The target is the small ribosomal subunit protein eS17 from Nanoarchaeota, taken as this sequence: MGRILHSKFRRYADKILDKYQDIFTNDYKKNVKILNLVSRVPSKRLRNKVAGYITKQMKYRSPVS

Our starting binder is a nanobody: QLQLVESGGGLVQAGGSMRLSCAASGFVNLFFTGWHRQAPGKQRELVAKIVFGGTYYDDSVKGRFTISRDNTKNTVYLQMNSLKVEDTAVYYCAAFDYDDDEPNKYWGQGTQVTVSS

The predicted pose of the binder on its target:
Amino acid sequence: MGRILHSKFRRYADKILDKYQDIFTNDYKKNVKILNLVSRVPSKRLRNKVAGYITKQMKYRSPVS
Amino acid sequence: QLQLVESGGGLVQAGGSMRLSCAASGFVNLFFTGWHRQAPGKQRELVAKIVFGGTYYDDSVKGRFTISRDNTKNTVYLQMNSLKVEDTAVYYCAAFDYDDDEPNKYWGQGTQVTVSS
């Protein structure tokens, strides 16, 4: 897992967050479902990595239910 | 096409309560519904949301506001308690529909909430 590869999917995830930030949560399983609806990620492995990154970014921003 | 209509706004004294309603027509399988507000001179901000059944709140309203959804009435509610003057804003209902190839965010027209001291 190289730093260049890590940067690529992070930039992709940041673009998705810029467009759709309101719909994401601190729940990984929900974020995977959301990504399937709003993006055309080429592989399940990349989608899961993007979902993990998004979930991490949302943990410090999501309100308590 | 999805349409959202807010109601329930008005004038209320600080410390009071108010319930907003958002009726959705054509609403079947929305994964996201939420309430935003916009005070004069400020940007629209998210207040509360429901995402795949989970509820989420902005820190400024935690413990005071409750979002809920009645699927039998296709209606989303925002119960607002312990209202403050700072809660004065136009409140907008929002939803995402995913029955198309690309999901679109839909907005209501807004309802004014004014909290007087």

The site is a largely helical surface where the target's Tyr20, Ile23, Ile34, Leu37 and Val38 form a hydrophobic patch, bordered by Asp22 and several lysines. The nanobody covers it with aromatic side chains from all three CDR loops. Residues are numbered sequentially along each chain, not by an antibody scheme. Every structure and binding effect here is computed, and none has been measured.

We begin with Phe52Asp in the binder's CDR2, where the phenylalanine lies against the target's Lys30, Lys33, Ile34 and Leu37. The design comes out behind in the prediction, and it cannot be placed reliably on the target. An acid might pair with those lysines, but their long hydrocarbon stems, together with Ile34, probably suit a ring better. The starting sequence remains our template, the best design so far.

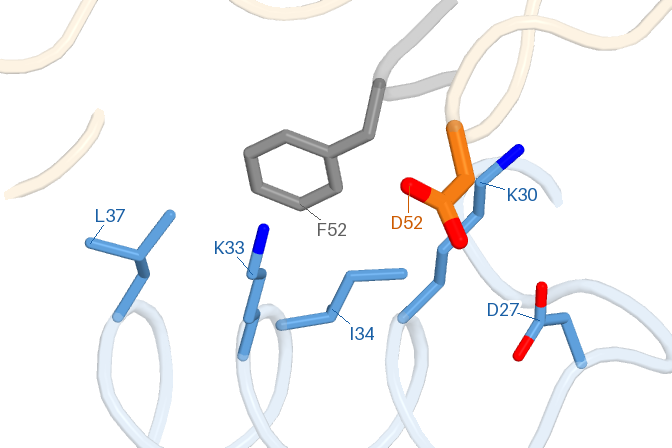
Phe52Asp is laid onto the template's pose, with the old side chain gray, the new one orange, and target residues Asp27, Lys30, Lys33, Ile34 and Leu37 blue. Each close-up shows one of several predicted models, with close polar atoms joined by dashes; a bond that most other predictions lack is treated as absent in the text.

In CDR1, Phe32Met replaces a ring that rests on the target's Asp22 and Ile23. This mutation is computed to be unfavorable. No dependable binding mode emerges. Methionine is still hydrophobic, so the ring's flat, rigid shape may matter too.

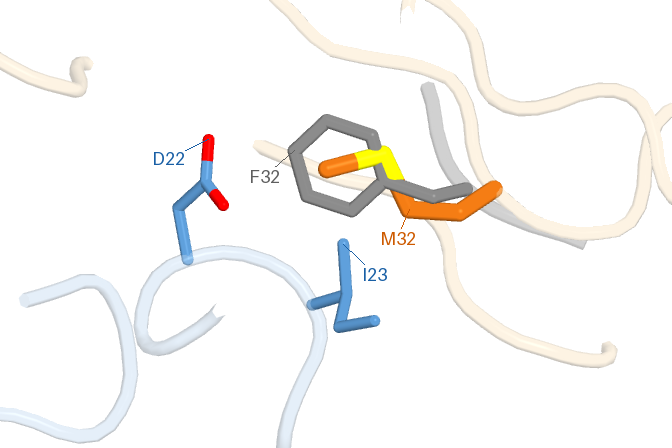
Phe32Met is shown beside the target's Asp22 and Ile23.

Lys105Leu changes a CDR3 lysine that forms a salt bridge with the target's Asp22. The design ranks better and becomes the template. The leucine only grazes the target's Tyr20 and Ile23. Elsewhere, the binder's His36 gains packing against Asp22 and its Phe96 against Val38, while its Glu102 loses a salt bridge to Lys19. A closer fit nearby may outweigh the lost charge pairs, which are often worth little when exposed to water.

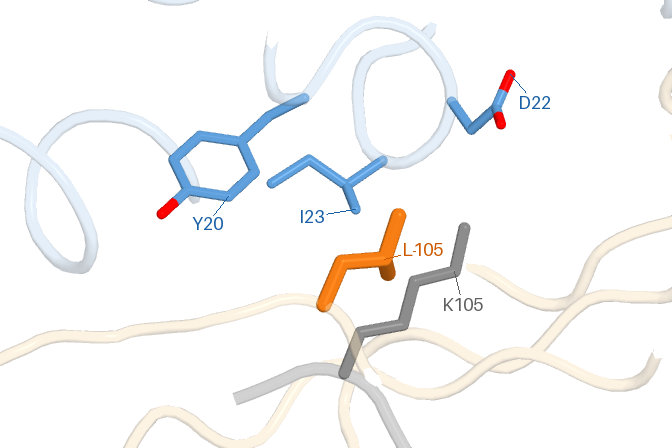
Lys105Leu appears with the target's Tyr20, Asp22 and Ile23.

With Leu105 in place, we return to Phe52Asp, where the ring now contacts the target's Lys30, Lys33 and Ile34. The result is a far poorer predicted binder. Its position on the target is again uncertain, which fits the loss of an important nonpolar contact.

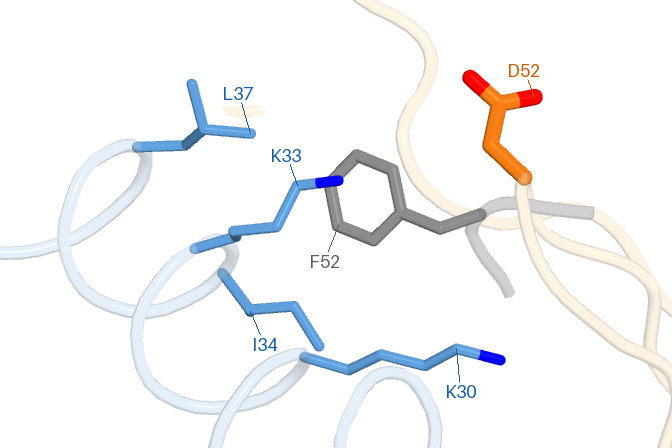
Phe52Asp is superimposed on the template's pose near the target's Lys30, Lys33, Ile34 and Leu37.

Tyr98Trp enlarges a CDR3 ring that leans on the target's Leu37. It ranks worse than the template, and the model is too unsure of the complex to give tryptophan's contacts. Perhaps the double ring fits poorly here, though that is only a guess.

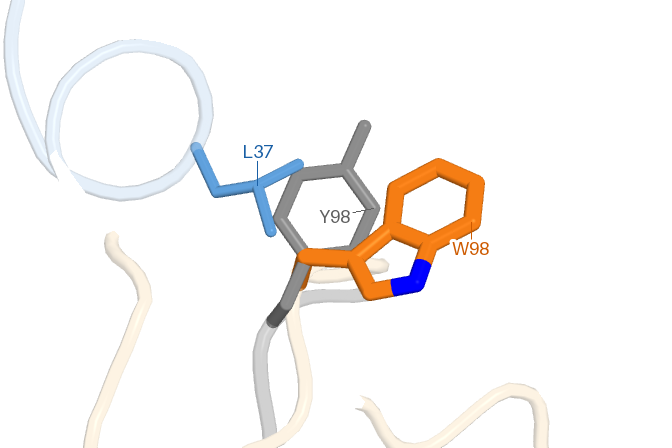
Tyr98Trp is drawn next to the target's Leu37.

Next comes Tyr56His in CDR2. In the template, this tyrosine touches the target's Thr25, Val64 and Ser65 and hydrogen-bonds to Lys30. The design falls far behind in the prediction, with no settled pose. Histidine is shorter and more polar, and probably cannot supply both the packing and the reach to Lys30.

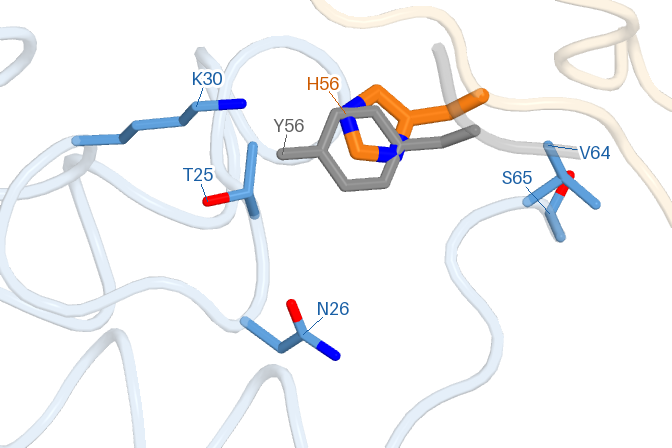
Tyr56His sits among the target's Thr25, Asn26, Lys30, Val64 and Ser65.

Phe32His puts a different ring where the binder's phenylalanine meets the target's Asp22 and Ile23. The mutation is computed to be strongly unfavorable, and the binding geometry is left unresolved. An aromatic ring alone seems insufficient: a small, polar one is likely a poor partner for Ile23.

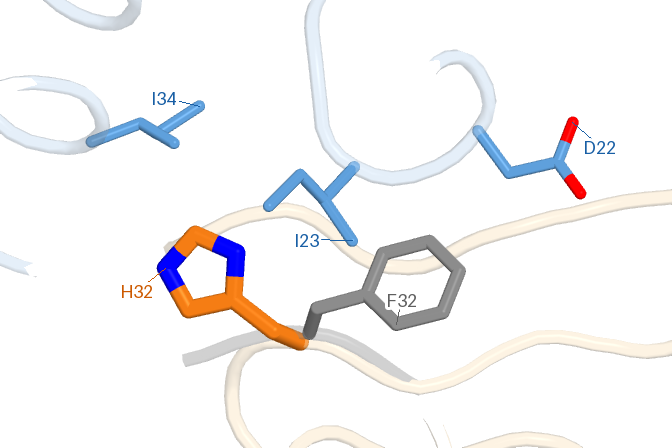
Phe32His is overlaid on the template's pose with the target's Asp22, Ile23 and Ile34.

Phe96Ala trims a CDR3 side chain that nestles against the target's Tyr20, Ile23 and Val38. This design is a poorer predicted binder. We get no trustworthy view of its contacts, but a methyl group would presumably leave much of that hydrophobic surface uncovered.

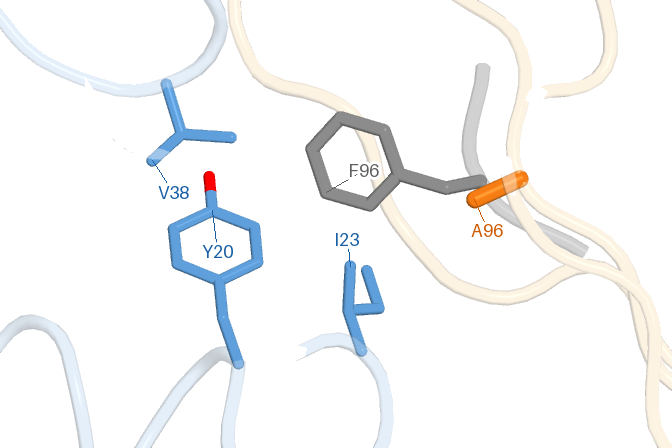
Phe96Ala is shown against the target's Tyr20, Ile23 and Val38.

Further along CDR3, Asp101Gly replaces a residue that makes no lasting contact with the target. The design comes out ahead in the prediction, so Gly101 joins Leu105 in the template. Glycine makes no lasting contact either, so contacts do not explain the gain. It may let the loop turn more easily, or relieve repulsion within a run of acidic residues.

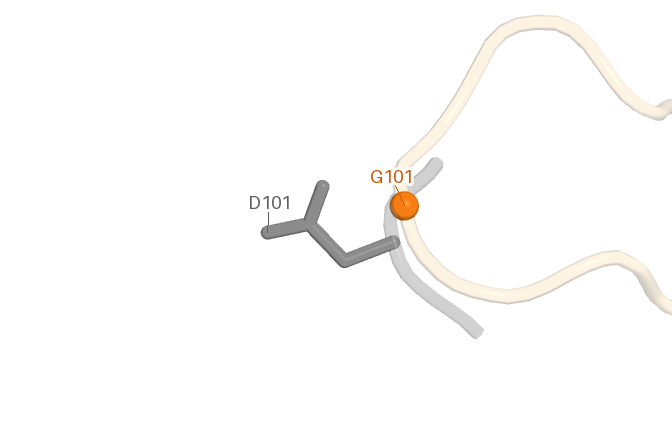
Asp101Gly is shown with no target residue near enough to draw.

On this new template we apply Phe52Asp, with the phenylalanine still lying across the target's Lys30, Lys33 and Ile34. The design ranks far worse and has no convincing placement. In each background, then, the nearby positive charges seem unable to compensate for the missing ring.

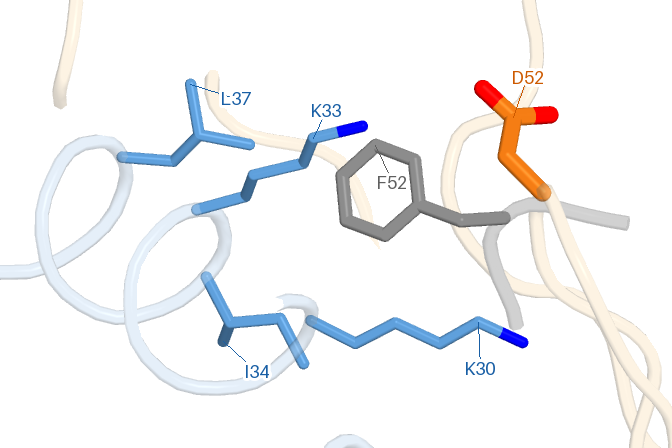
Phe52Asp is set onto the template's pose beside the target's Lys30, Lys33, Ile34 and Leu37.

Val28Ala shortens a CDR1 residue that does not consistently touch the target. It is computed to be highly unfavorable, and the pose becomes uncertain. Direct contacts offer no explanation. The valine may brace the loop that presents the binder's Phe31 and Phe32.

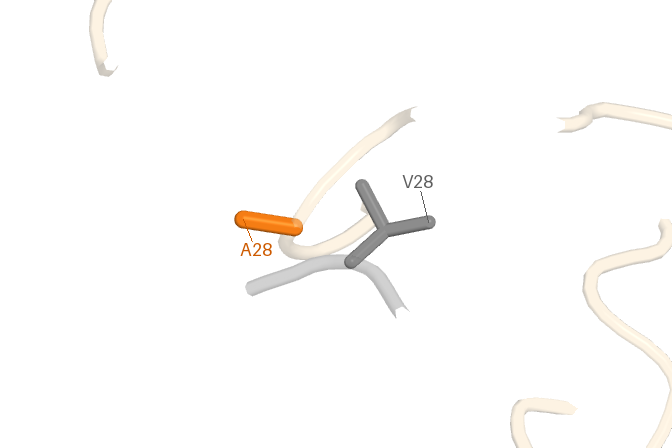
Val28Ala appears without target residues, none being close enough.

In the same loop, Phe31Ile replaces a ring that spans the target's Ile23 and Leu37. The design comes out behind the template in the prediction. Isoleucine keeps the contact with Leu37 but loses Ile23, suggesting that the branched side chain has suitable chemistry and too little reach.

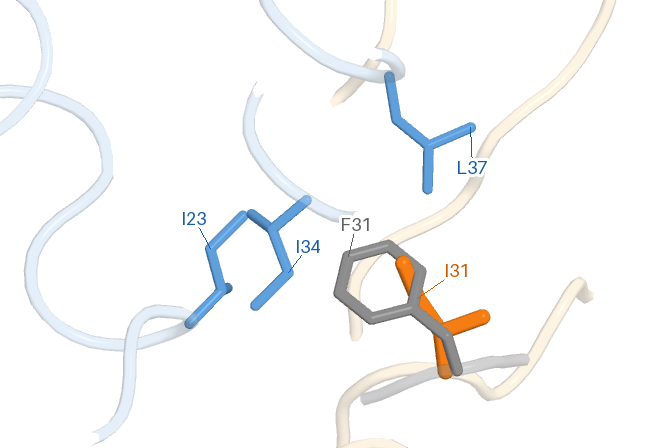
Phe31Ile is drawn with the target's Ile23, Ile34 and Leu37.

Asp58Lys reverses a charge in CDR2, where the aspartate has no regular partner on the target. This is a far better predicted binder, and it becomes the template. The lysine just brushes the target's Pro63 and Val64, while the binder's framework Leu46 now settles against Pro63. Such light contacts hardly account for so large a gain. Plausibly, swapping negative charge for positive helps the target's C-terminal tail, which ends in a carboxylate in the chain shown, lie against the nanobody.

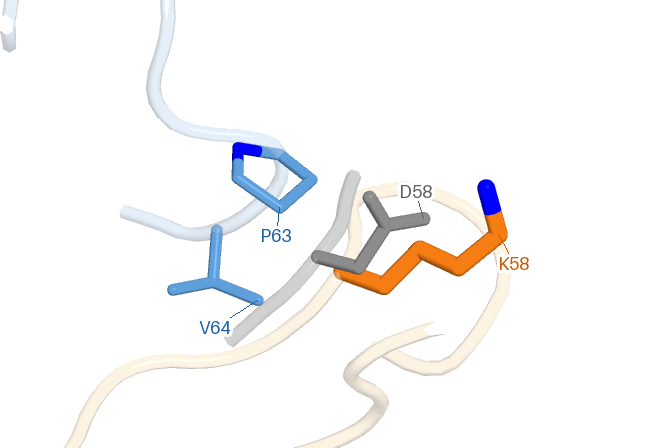
Asp58Lys is shown near the target's Pro63 and Val64.

Phe96Tyr adds a hydroxyl to the CDR3 ring that contacts the target's Tyr20, Ile23 and Val38. The design ranks worse. Of those partners, tyrosine keeps only Ile23, and the wider interface shifts. The binder's Val51 gains packing on Ile34 and its Phe52 on Leu37, but its Phe31 leaves Ile34, and its Tyr56 and Val51 backbone lose their hydrogen bonds to Lys30. The hydroxyl probably fits badly in this nonpolar spot and nudges the binder aside.

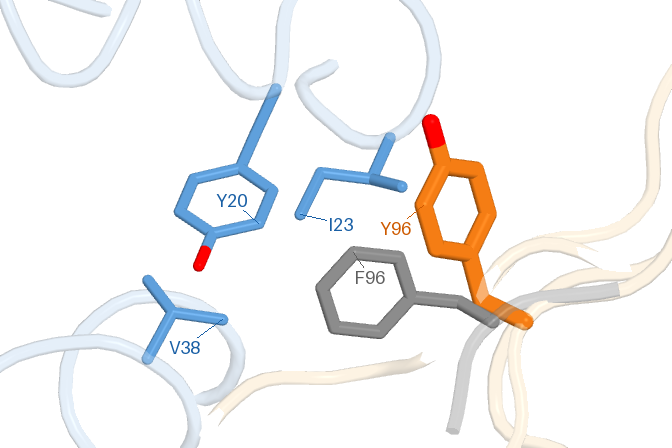
Phe96Tyr appears beside the target's Tyr20, Ile23 and Val38.

Phe32Gly removes the CDR1 side chain that covers the target's Asp22 and Ile23. The prediction puts this design far behind, without a well-defined complex. Glycine offers nothing to pack with and may also loosen the loop. Taken with methionine and histidine, it points to a need for a large, flat, nonpolar group.

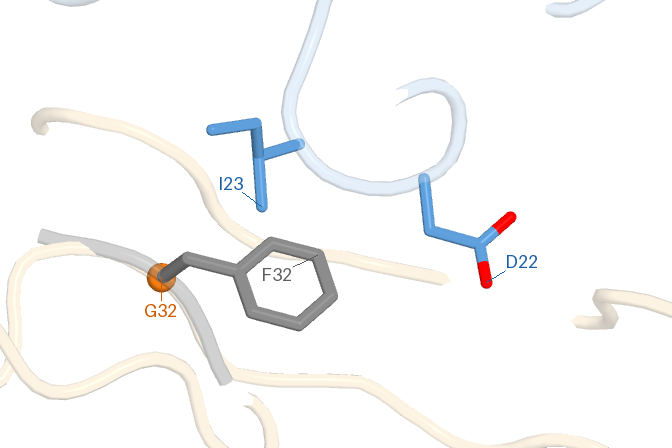
Phe32Gly is pictured with the target's Asp22 and Ile23.

Lys58Tyr exchanges the binder lysine that skims the target's Pro63 and Val64. The mutation is computed to be unfavorable, so lysine stays. Tyrosine packs more fully against both residues, but the binder's Leu46 loses its contact with Pro63. The ring may draw the tail away from Leu46, and the missing positive charge may also count.

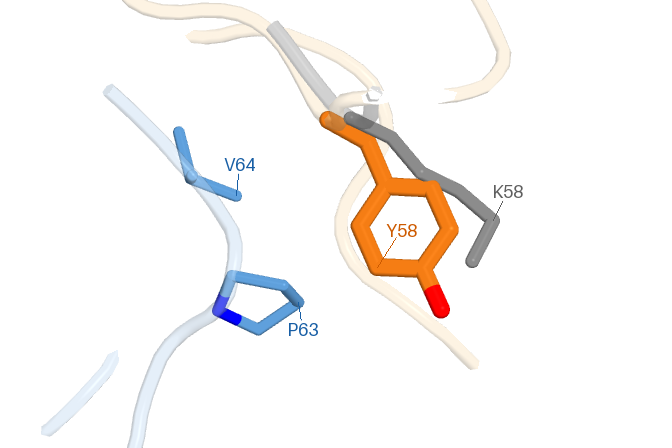
Lys58Tyr is drawn alongside the target's Pro63 and Val64.

The best design overall is Asp58Lys/Asp101Gly/Lys105Leu, a far better predicted binder than the start, with an interface modelled at moderate confidence. Its sequence is: QLQLVESGGGLVQAGGSMRLSCAASGFVNLFFTGWHRQAPGKQRELVAKIVFGGTYYKDSVKGRFTISRDNTKNTVYLQMNSLKVEDTAVYYCAAFDYDDGEPNLYWGQGTQVTVSS

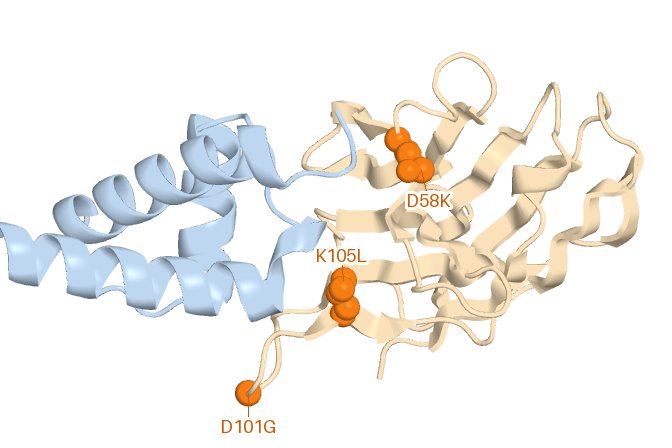
The whole complex shows the target in pale blue and the binder in pale orange, with Asp58Lys/Asp101Gly/Lys105Leu as orange spheres.

So what does this target want from a binder? The predictions favor aromatic cover for its hydrophobic patch: the binder's Phe31 over Ile23, Ile34 and Leu37, its Phe32 over Asp22 and Ile23, its Phe52 against Lys30, Lys33 and Ile34, and its Phe96 against Tyr20, Ile23 and Val38. They also favor keeping the binder's Tyr98 on Leu37, and its Tyr56 where it both packs and hydrogen-bonds to Lys30.

Polar contacts surround these rings in the model. The binder's His36 bonds to Asp22, its Lys49 to the backbone of Asp22 and Phe24, and its Lys62 and Tyr57 backbone to Ser65, while its Glu102 again pairs with Lys19. Those binder positions are not mutated here, so their worth is untested.

At the binder's edges, the predictions prefer lysine at 58 near the target's tail, glycine over aspartate at 101, leucine over lysine at 105, and valine over alanine at 28, although these residues touch the target little or not at all. They disfavor trading the contact rings for smaller, more flexible or charged side chains, adding a hydroxyl at 96, and enlarging the ring at 98.